The target was an HPr family phosphocarrier protein from a Planctomycetota bacterium.

Target sequence: MSEEVQAEVVLKNKYGLHARPATLIAQTAKPFRSTISLEKDGTRVDAKSIFGMLTLAAESGSRLIITARGEDASEAVARLSEVIESFDVDD

Starting nanobody (numbered sequentially, not by an antibody scheme): QVQLVETGGGSVQAGDSLTLSCAASERIENAEVLGWYRQVPGKEREPVAALIIGSGLTNYADSVEGRFTISRDNAKNTMYLRMSSLKPEDTAVYYCAAEYPYSPEKQYLYWGQGTQVTVSS

Predicted complex (target, then binder):
């Protein structure tokens, strides 16, 4: 049975999930072996895909669910949560 | 509003190359991200390639990495997807997309209307 780890984060940056935050998320996710997704309101996208994440159109204040499955899933979720929570409020 | 228009689609055989073009109504050097999606009928669009304007970083779907190359020509205000070693599973409608610096209205991506690529065995 595959191990799945989830966490919920809230986007705090002013302009939401635009190119710069999406790029940082994808760069953070890419080295992990786990499959990693980001979900908003039931719509799930690949966290390693910049353009996939842009289609979420996630605004400031959006609740996002990070889901990872694989051998490094716990570390992946923790690291991505940290990155998303650290976004510059004015970005 | 930004308008994007794809050209260059068509029918080719497996192993062939094809280059798609996407002309933009706004200067593409002012975008943050340029990219391509594709859609097989009855399935969701999947991202294919992205180019980050500031850094030059590229991001490709695993299924096309090594075979497809995104590029741009600022003078012609056009982005490209060069597709080589085409396979039947690359058959799809291809859409170009771009993100420009956003406004308070939260518009992140602009899309073209698509161009058909068909790859026969």
């Amino acid at each position: 049975m595959s191990e799945e780890v989830q966490a919920e984060v809230v986007l705090k940056n002013k302009y939401g999930l635009h190119a710069r935050p999406a790029t940082l998320i994808a760069q953070t996710a890419k080295p992990f072996r786990s499959t990693i997704s980001l979900e908003k309101d039931g719509t799930r996208v690949d966290a390693k895909s910049i353009f996939g994440m842009l289609t979420l159109a996630a605004e400031s204040g959006s609740r996002l669910i990070i889901t990872a499955r694989g051998e490094d899933a716990s570390e992946a979720v923790a690291r991505l949560s940290e990155v998303i929570e650290s976004f510059d409020v004015d970005d | 509003q930004v308008q994007l228009v794809e050209t260059g689609g068509g029918s080719v055989q497996a192993g062939d190359s094809l280059t798609l073009s996407c002309a933009a109504s706004e200067r593409i050097e002012n975008a943050e991200v340029l990219g391509w999606y594709r859609q097989v009928p009855g399935k969701e669009r999947e991202p294919v390639a992205a180019l980050i304007i500031g850094s030059g970083l590229t991001n490709y779907a695993d299924s096309v990495e090594g075979r497809f190359t995104i590029s741009r020509d600022n003078a012609k205000n056009t982005m490209y997807l060069r597709m080589s070693s085409l396979k039947p599973e690359d058959t799809a409608v291809y859409y170009c997309a771009a993100e420009y610096p956003y406004s308070p209205e939260k518009q992140y991506l602009y899309w073209g209307q698509g161009t058909q690529v068909t790859v026969s065995s």

All structures and changes in binding described here were predicted, and none was measured.

## Variant 1: G35H/Y102F

G35H/Y102F was computed to be unfavorable relative to the starting design, which served as the first baseline. Binder Gly35, in CDR1, had only grazed target Phe51, and Tyr102, in CDR3, had made no lasting contact. The variant could not be placed reliably on the target. Histidine may have crowded Phe51, but the two edits were not separated.

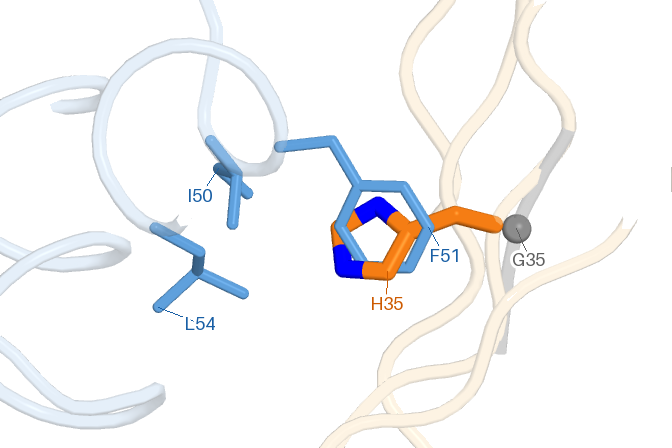
G35H laid onto the baseline pose near target Ile50, Phe51 and Leu54, with the old side chain gray, the new one orange and target residues blue. Throughout, dashed lines are the polar contacts of just the one model drawn; a bond that most other predictions lack is treated as absent in the text.

## Variant 2: Y102E/Y108N/L109G

The CDR3 edits Y102E/Y108N/L109G were together computed to be unfavorable. Neither tyrosine had touched the target consistently, whereas binder Leu109 had rested against target Phe51. No dependable pose emerged. Glycine removed that hydrophobic side chain, a plausible cost, although the tyrosines may also have supported the loop.

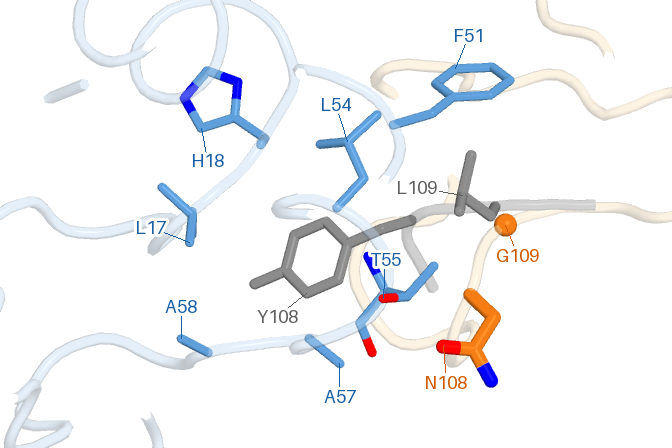
Y108N/L109G laid onto the baseline pose, with target His18, Phe51, Leu54 and Thr55.

## Variant 3: N59L/K106N/L109M

For N59L/K106N/L109M, the computed effect was unfavorable. Binder Asn59, in CDR2, had hydrogen-bonded to the backbone of target Lys48 and Ile50 and lain against Ile50. In CDR3, Lys106 had formed a salt bridge with target Glu59, and Leu109 had contacted Phe51. The new pose was uncertain. A leucine side chain cannot replace asparagine's hydrogen bonds, but any of the edits could have contributed.

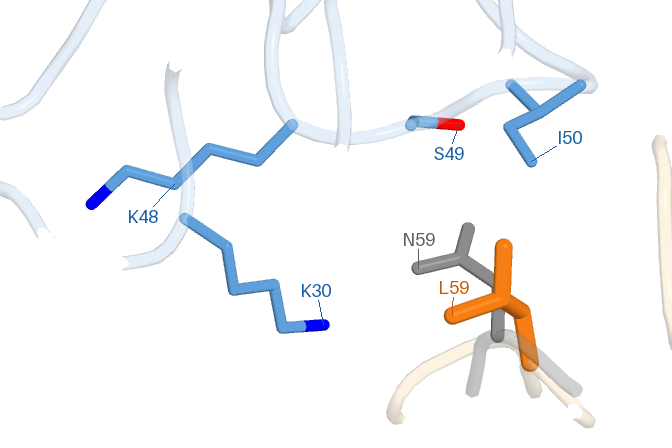
N59L beside target Lys30, Lys48, Ser49 and Ile50.

## Variant 4: G35Y

G35Y alone was computed to be unfavorable. Glycine's slight contact with target Phe51 gave way to a complex with no well-defined arrangement. This suggested that the target's ring needed the space that glycine left open, and that a tyrosine competed for it.

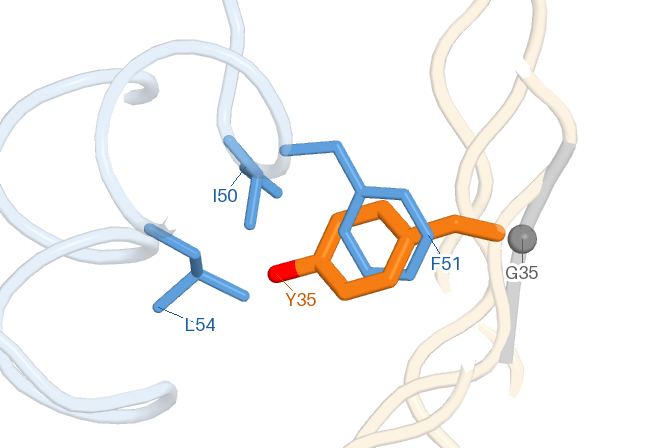
G35Y laid onto the baseline pose, with target Ile50, Phe51 and Leu54.

## Variant 5: N59K

N59K gave an unfavorable computed change, and no trustworthy pose was found. Lysine lacks the short amide with which binder Asn59 had engaged the backbone of target Lys48 and Ile50. It may also have been repelled by the nearby target Lys30 and Lys48.

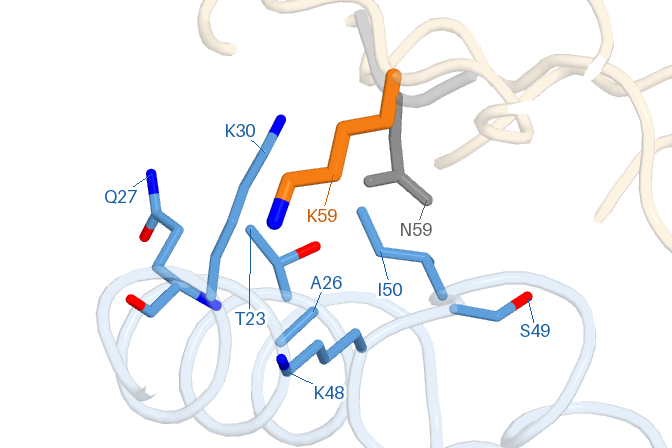
N59K laid onto the baseline pose, with target Lys30, Lys48, Ser49 and Ile50.

## Variant 6: G35A

G35A was computed to be unfavorable. The edit added only a methyl group where glycine had brushed target Phe51, yet the binder's placement became unreliable. Either space was very tight or the binder depended on glycine's backbone flexibility.

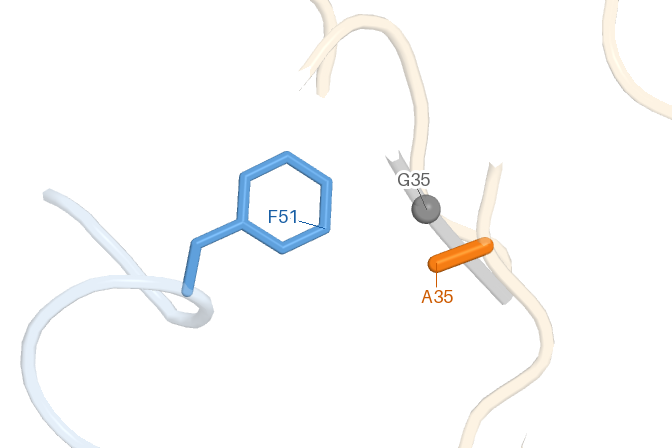
G35A next to target Phe51.

## Variant 7: G35V/E99Y/L109N

The combination G35V/E99Y/L109N was computed to be unfavorable. Binder Glu99, in CDR3, had contacted target His18 and Leu54 and hydrogen-bonded to the backbone of Ala19, while Gly35 and Leu109 had bordered Phe51. The new contacts could not be established. The earlier results at position 35 made valine a likely liability, so the effects of Tyr99 and the polar Asn109 remained unknown.

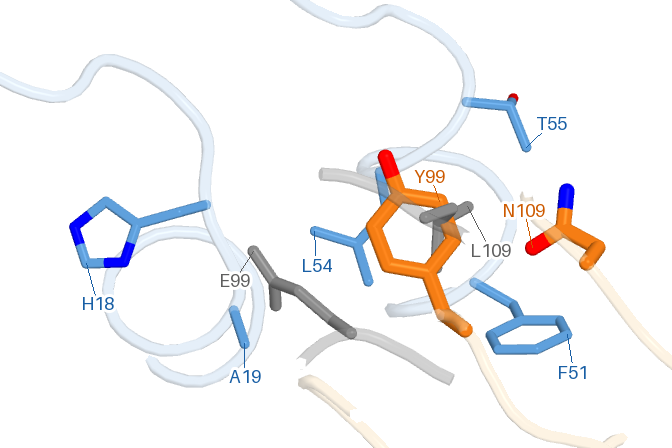
E99Y/L109N with target His18, Ala19, Phe51, Leu54 and Thr55.

## Variant 8: K106N

On its own, K106N was computed to be about neutral, and the baseline was retained. Asparagine could not keep the salt bridge from binder Lys106 to target Glu59, so that pairing appeared to contribute little, though the variant's pose was uncertain. The loss in variant 3 therefore more probably came from N59L or L109M.

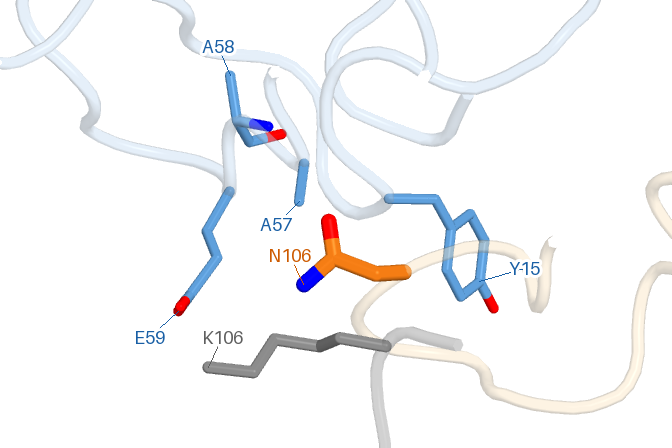
K106N near target Tyr15, Ala57, Ala58 and Glu59.

## Variant 9: G35W/K106N

G35W/K106N had an unfavorable computed effect and yielded no credible pose. Because removing the salt bridge to target Glu59 had been neutral by itself, tryptophan was the probable cause. Its large ring system presumably could not fit where binder Gly35 had skimmed target Phe51.

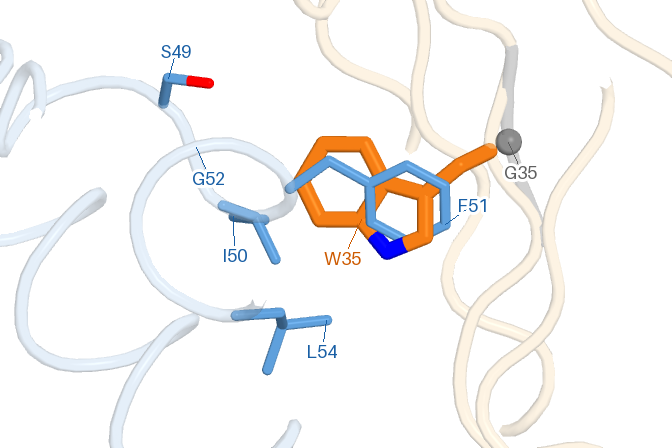
G35W laid onto the baseline pose, with target Ile50, Phe51, Gly52 and Leu54.

## Variant 10: Q107R/Y108F

Q107R/Y108F, in CDR3, was computed to be favorable and became the baseline. Neither original residue had made a persistent target contact. Arg107 now lay against target His18, while Phe108 still made none. Elsewhere, binder Leu57 gained contact with target Thr23, binder Glu65 formed a salt bridge with target Lys30, and binder Glu99 lost its hydrogen bond to Ala19. Arginine's longer reach may have helped, but neither edit was tested alone.

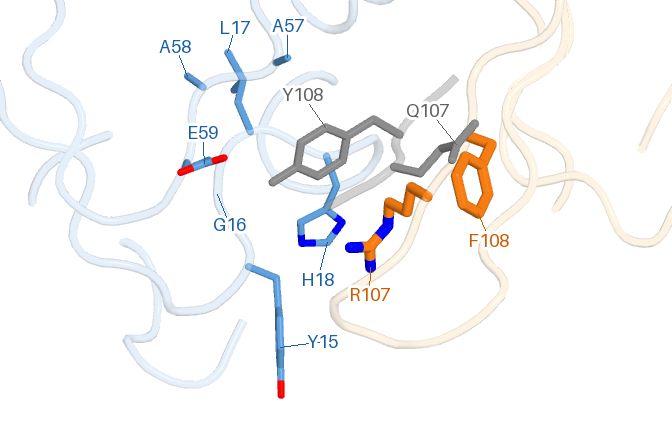
Q107R/Y108F near target Tyr15, His18, Ala57 and Glu59.

## Variant 11: V33I/A97R

V33I/A97R was computed to be strongly unfavorable. Binder Val33, in CDR1, had contacted target Ala19, Phe51 and Leu54, and Ala97, in CDR3, had sat against Phe51. The variant had no convincing pose. Both edits added bulk to this hydrophobic cluster. Arginine also added a charge, making it the likelier culprit, though it was not isolated.

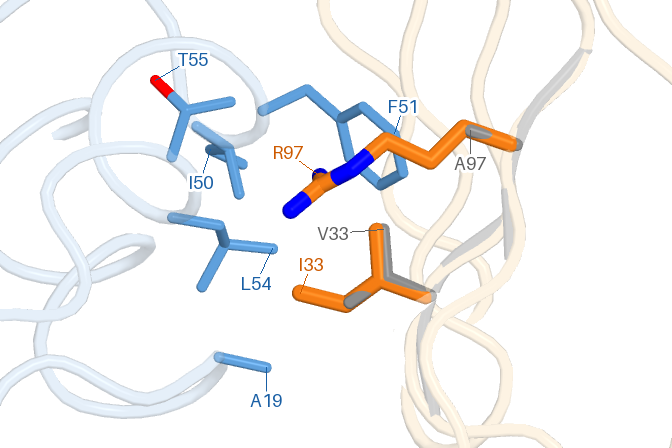
V33I/A97R laid onto the baseline pose, with target Ala19, Phe51 and Leu54.

## Variant 12: L57I

The CDR2 edit L57I was computed to be favorable and was carried forward. Leucine had leaned on target Thr23 and Gln27, whereas isoleucine touched them only lightly, and binder Glu99 lost its packing against target Leu54. These reduced contacts did not explain the gain.

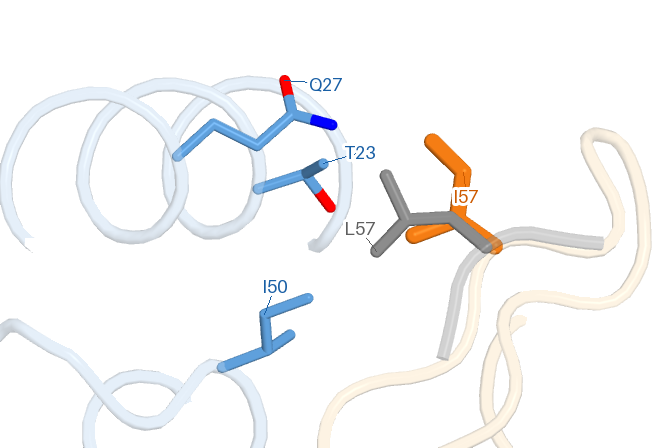
L57I with target Thr23, Gln27 and Ile50.

## Variant 13: E99L

E99L produced a favorable computed change and joined the baseline. Binder Glu99 had by then only marginal contact with target Leu54, but leucine fitted against it. Binder Glu32 also gained a hydrogen bond to the backbone of target Ala19. A nonpolar side chain probably suited the surface at Leu54 and Phe51 better than a carboxylate, which is costly to shield from water.

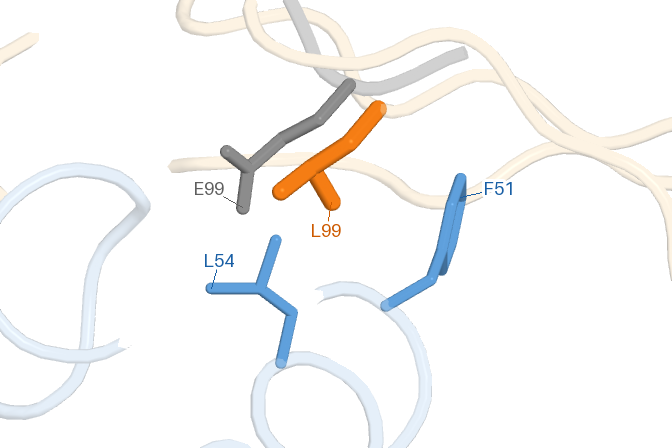
E99L beside target Phe51 and Leu54.

## Variant 14: N59R

For N59R, the computed outcome was strongly unfavorable, with no reliable placement of the binder. Arginine can donate hydrogen bonds, but it was probably too long to reproduce those from binder Asn59 to the backbone of target Lys48 and Ile50. With the leucine and lysine variants, this pointed to a need for asparagine's size and geometry.

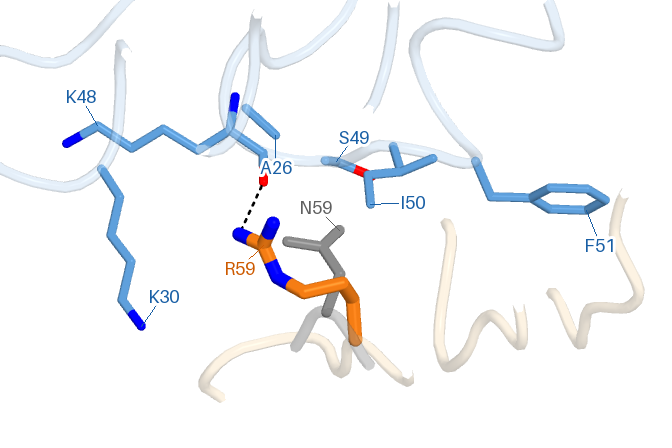
N59R with target Lys30, Lys48, Ser49 and Ile50.

## Variant 15: G35A

Repeated on the current baseline, G35A was computed to be unfavorable. This time a pose was obtained. Alanine pressed against target Phe51, which glycine had hardly reached, and binder framework Tyr37 lost a hydrogen bond to the backbone of target Gly52. The added contact brought no net benefit, perhaps because the methyl kept Phe51 from seating fully.

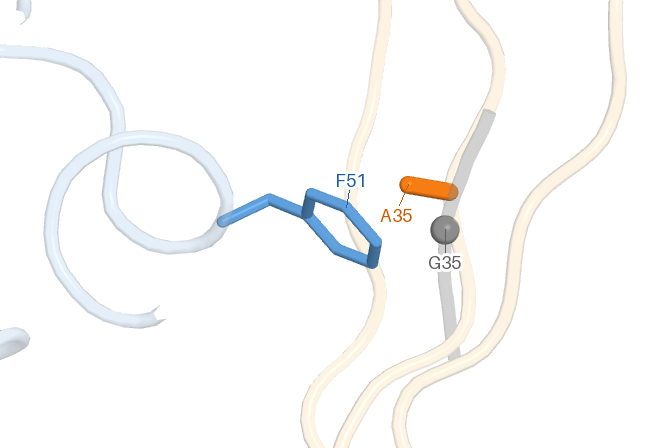
G35A with target Phe51.

## Variant 16: I52V

I52V, in CDR2, was computed to be favorable and was kept. Binder Ile52 had touched target Ala19 and Ile50, and the smaller valine retained only Ile50. Binder Tyr37 lost its hydrogen bonds to the backbone of target Phe51 and Gly52, which argued against the Gly52 bond alone explaining the G35A result. Relief of crowding was possible, but the contacts did not account for the improvement.

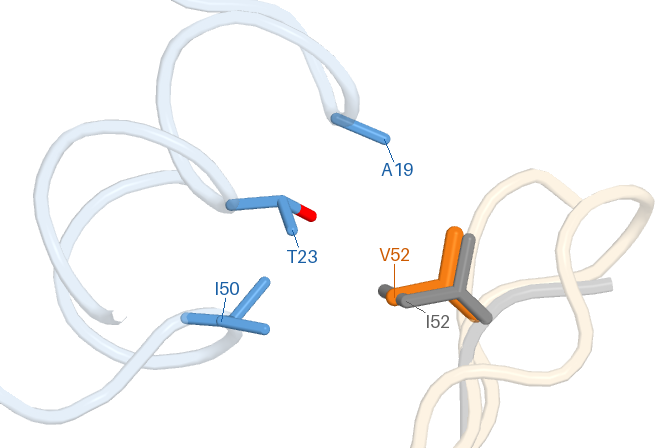
I52V near target Ala19, Thr23 and Ile50.

## Variant 17: E29S/L34I/P101V

Together, E29S/L34I/P101V were computed to be favorable and formed the new baseline. Binder positions 29 (CDR1) and 101 (CDR3) had no stable target contact before or after, and position 34 (CDR1) remained at the fringe of target Phe51. Elsewhere, binder Asp62 gained a salt bridge with target Lys48, while binder Arg107 hydrogen-bonded to the backbone of target Leu54 and contacted Ala57. The effect was probably indirect, through loop shape, and could not be assigned to one edit.

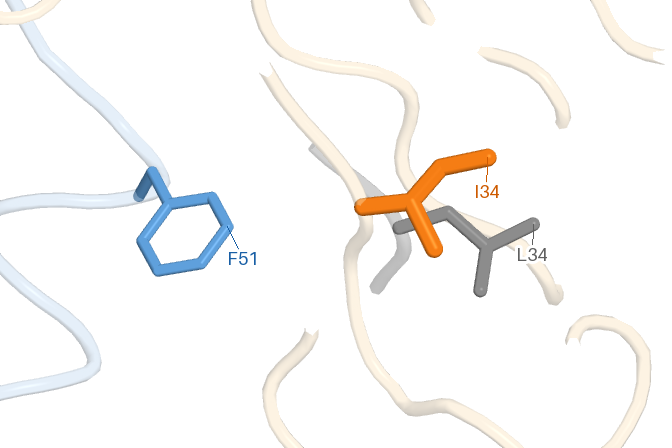
L34I near target Phe51.

## Variant 18: I34P

I34P was computed to be strongly unfavorable. Proline, like isoleucine, scarcely touched target Phe51. However, the binder lost the salt bridge from Asp62 to target Lys48, the contact from Leu99 to Phe51, and the hydrogen bond from Arg107 to the Leu54 backbone. Proline restricts the backbone and lacks an amide hydrogen, so it may have distorted the segment carrying binder Val33 and Gly35.

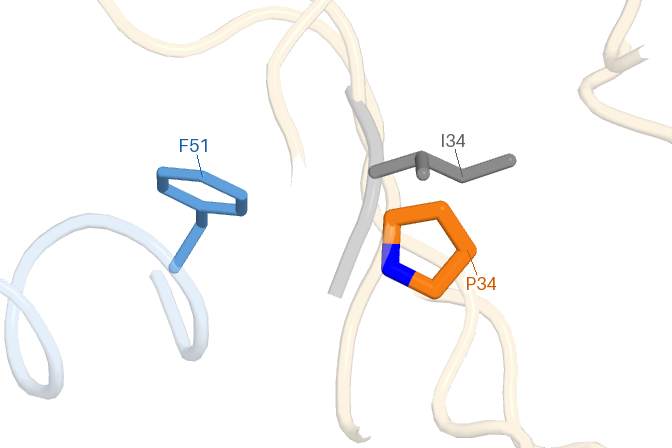
I34P near target Phe51.

## Final design and target preferences

The best design was variant 17, which carried E29S/L34I/I52V/L57I/E99L/P101V/Q107R/Y108F. Its computed binding was far more favorable than that of the start, and its interface was modelled with confidence.

Final sequence: QVQLVETGGGSVQAGDSLTLSCAASERISNAEVIGWYRQVPGKEREPVAALVIGSGITNYADSVEGRFTISRDNAKNTMYLRMSSLKPEDTAVYYCAALYVYSPEKRFLYWGQGTQVTVSS

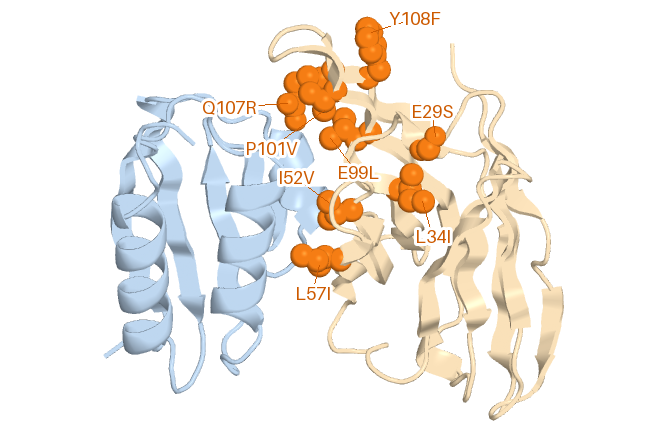
The final complex, with the target pale blue, the binder pale orange and the side chains that differ from the start as orange spheres.

The predictions favored a close-fitting hydrophobic site for target Phe51, lined by binder Val33, Tyr37, Ala50, Ala97, Leu99 and Leu109, with glycine at position 35. Val33 and Leu99 also covered target Leu54, where leucine was preferred to glutamate. In CDR2, the branched nonpolar Val52 and Ile57 met target Ile50 and Thr23, respectively.

Around this core, the predictions favored polar groups that reached the target backbone, most clearly binder Asn59 at Lys48 and Ile50. Binder Glu32 bonded to the backbone of Ala19, Arg107 to that of Leu54, and the acidic framework residues Asp62 and Glu65 paired with target Lys30, with Asp62 also reaching Lys48. The individual value of these other contacts was not tested.

The predictions disfavored every side chain tried at binder position 35, long basic residues at 59, proline at 34, and enlarging 33 and 97 together. Replacing Leu109 also looked risky, although it was only tried alongside other edits.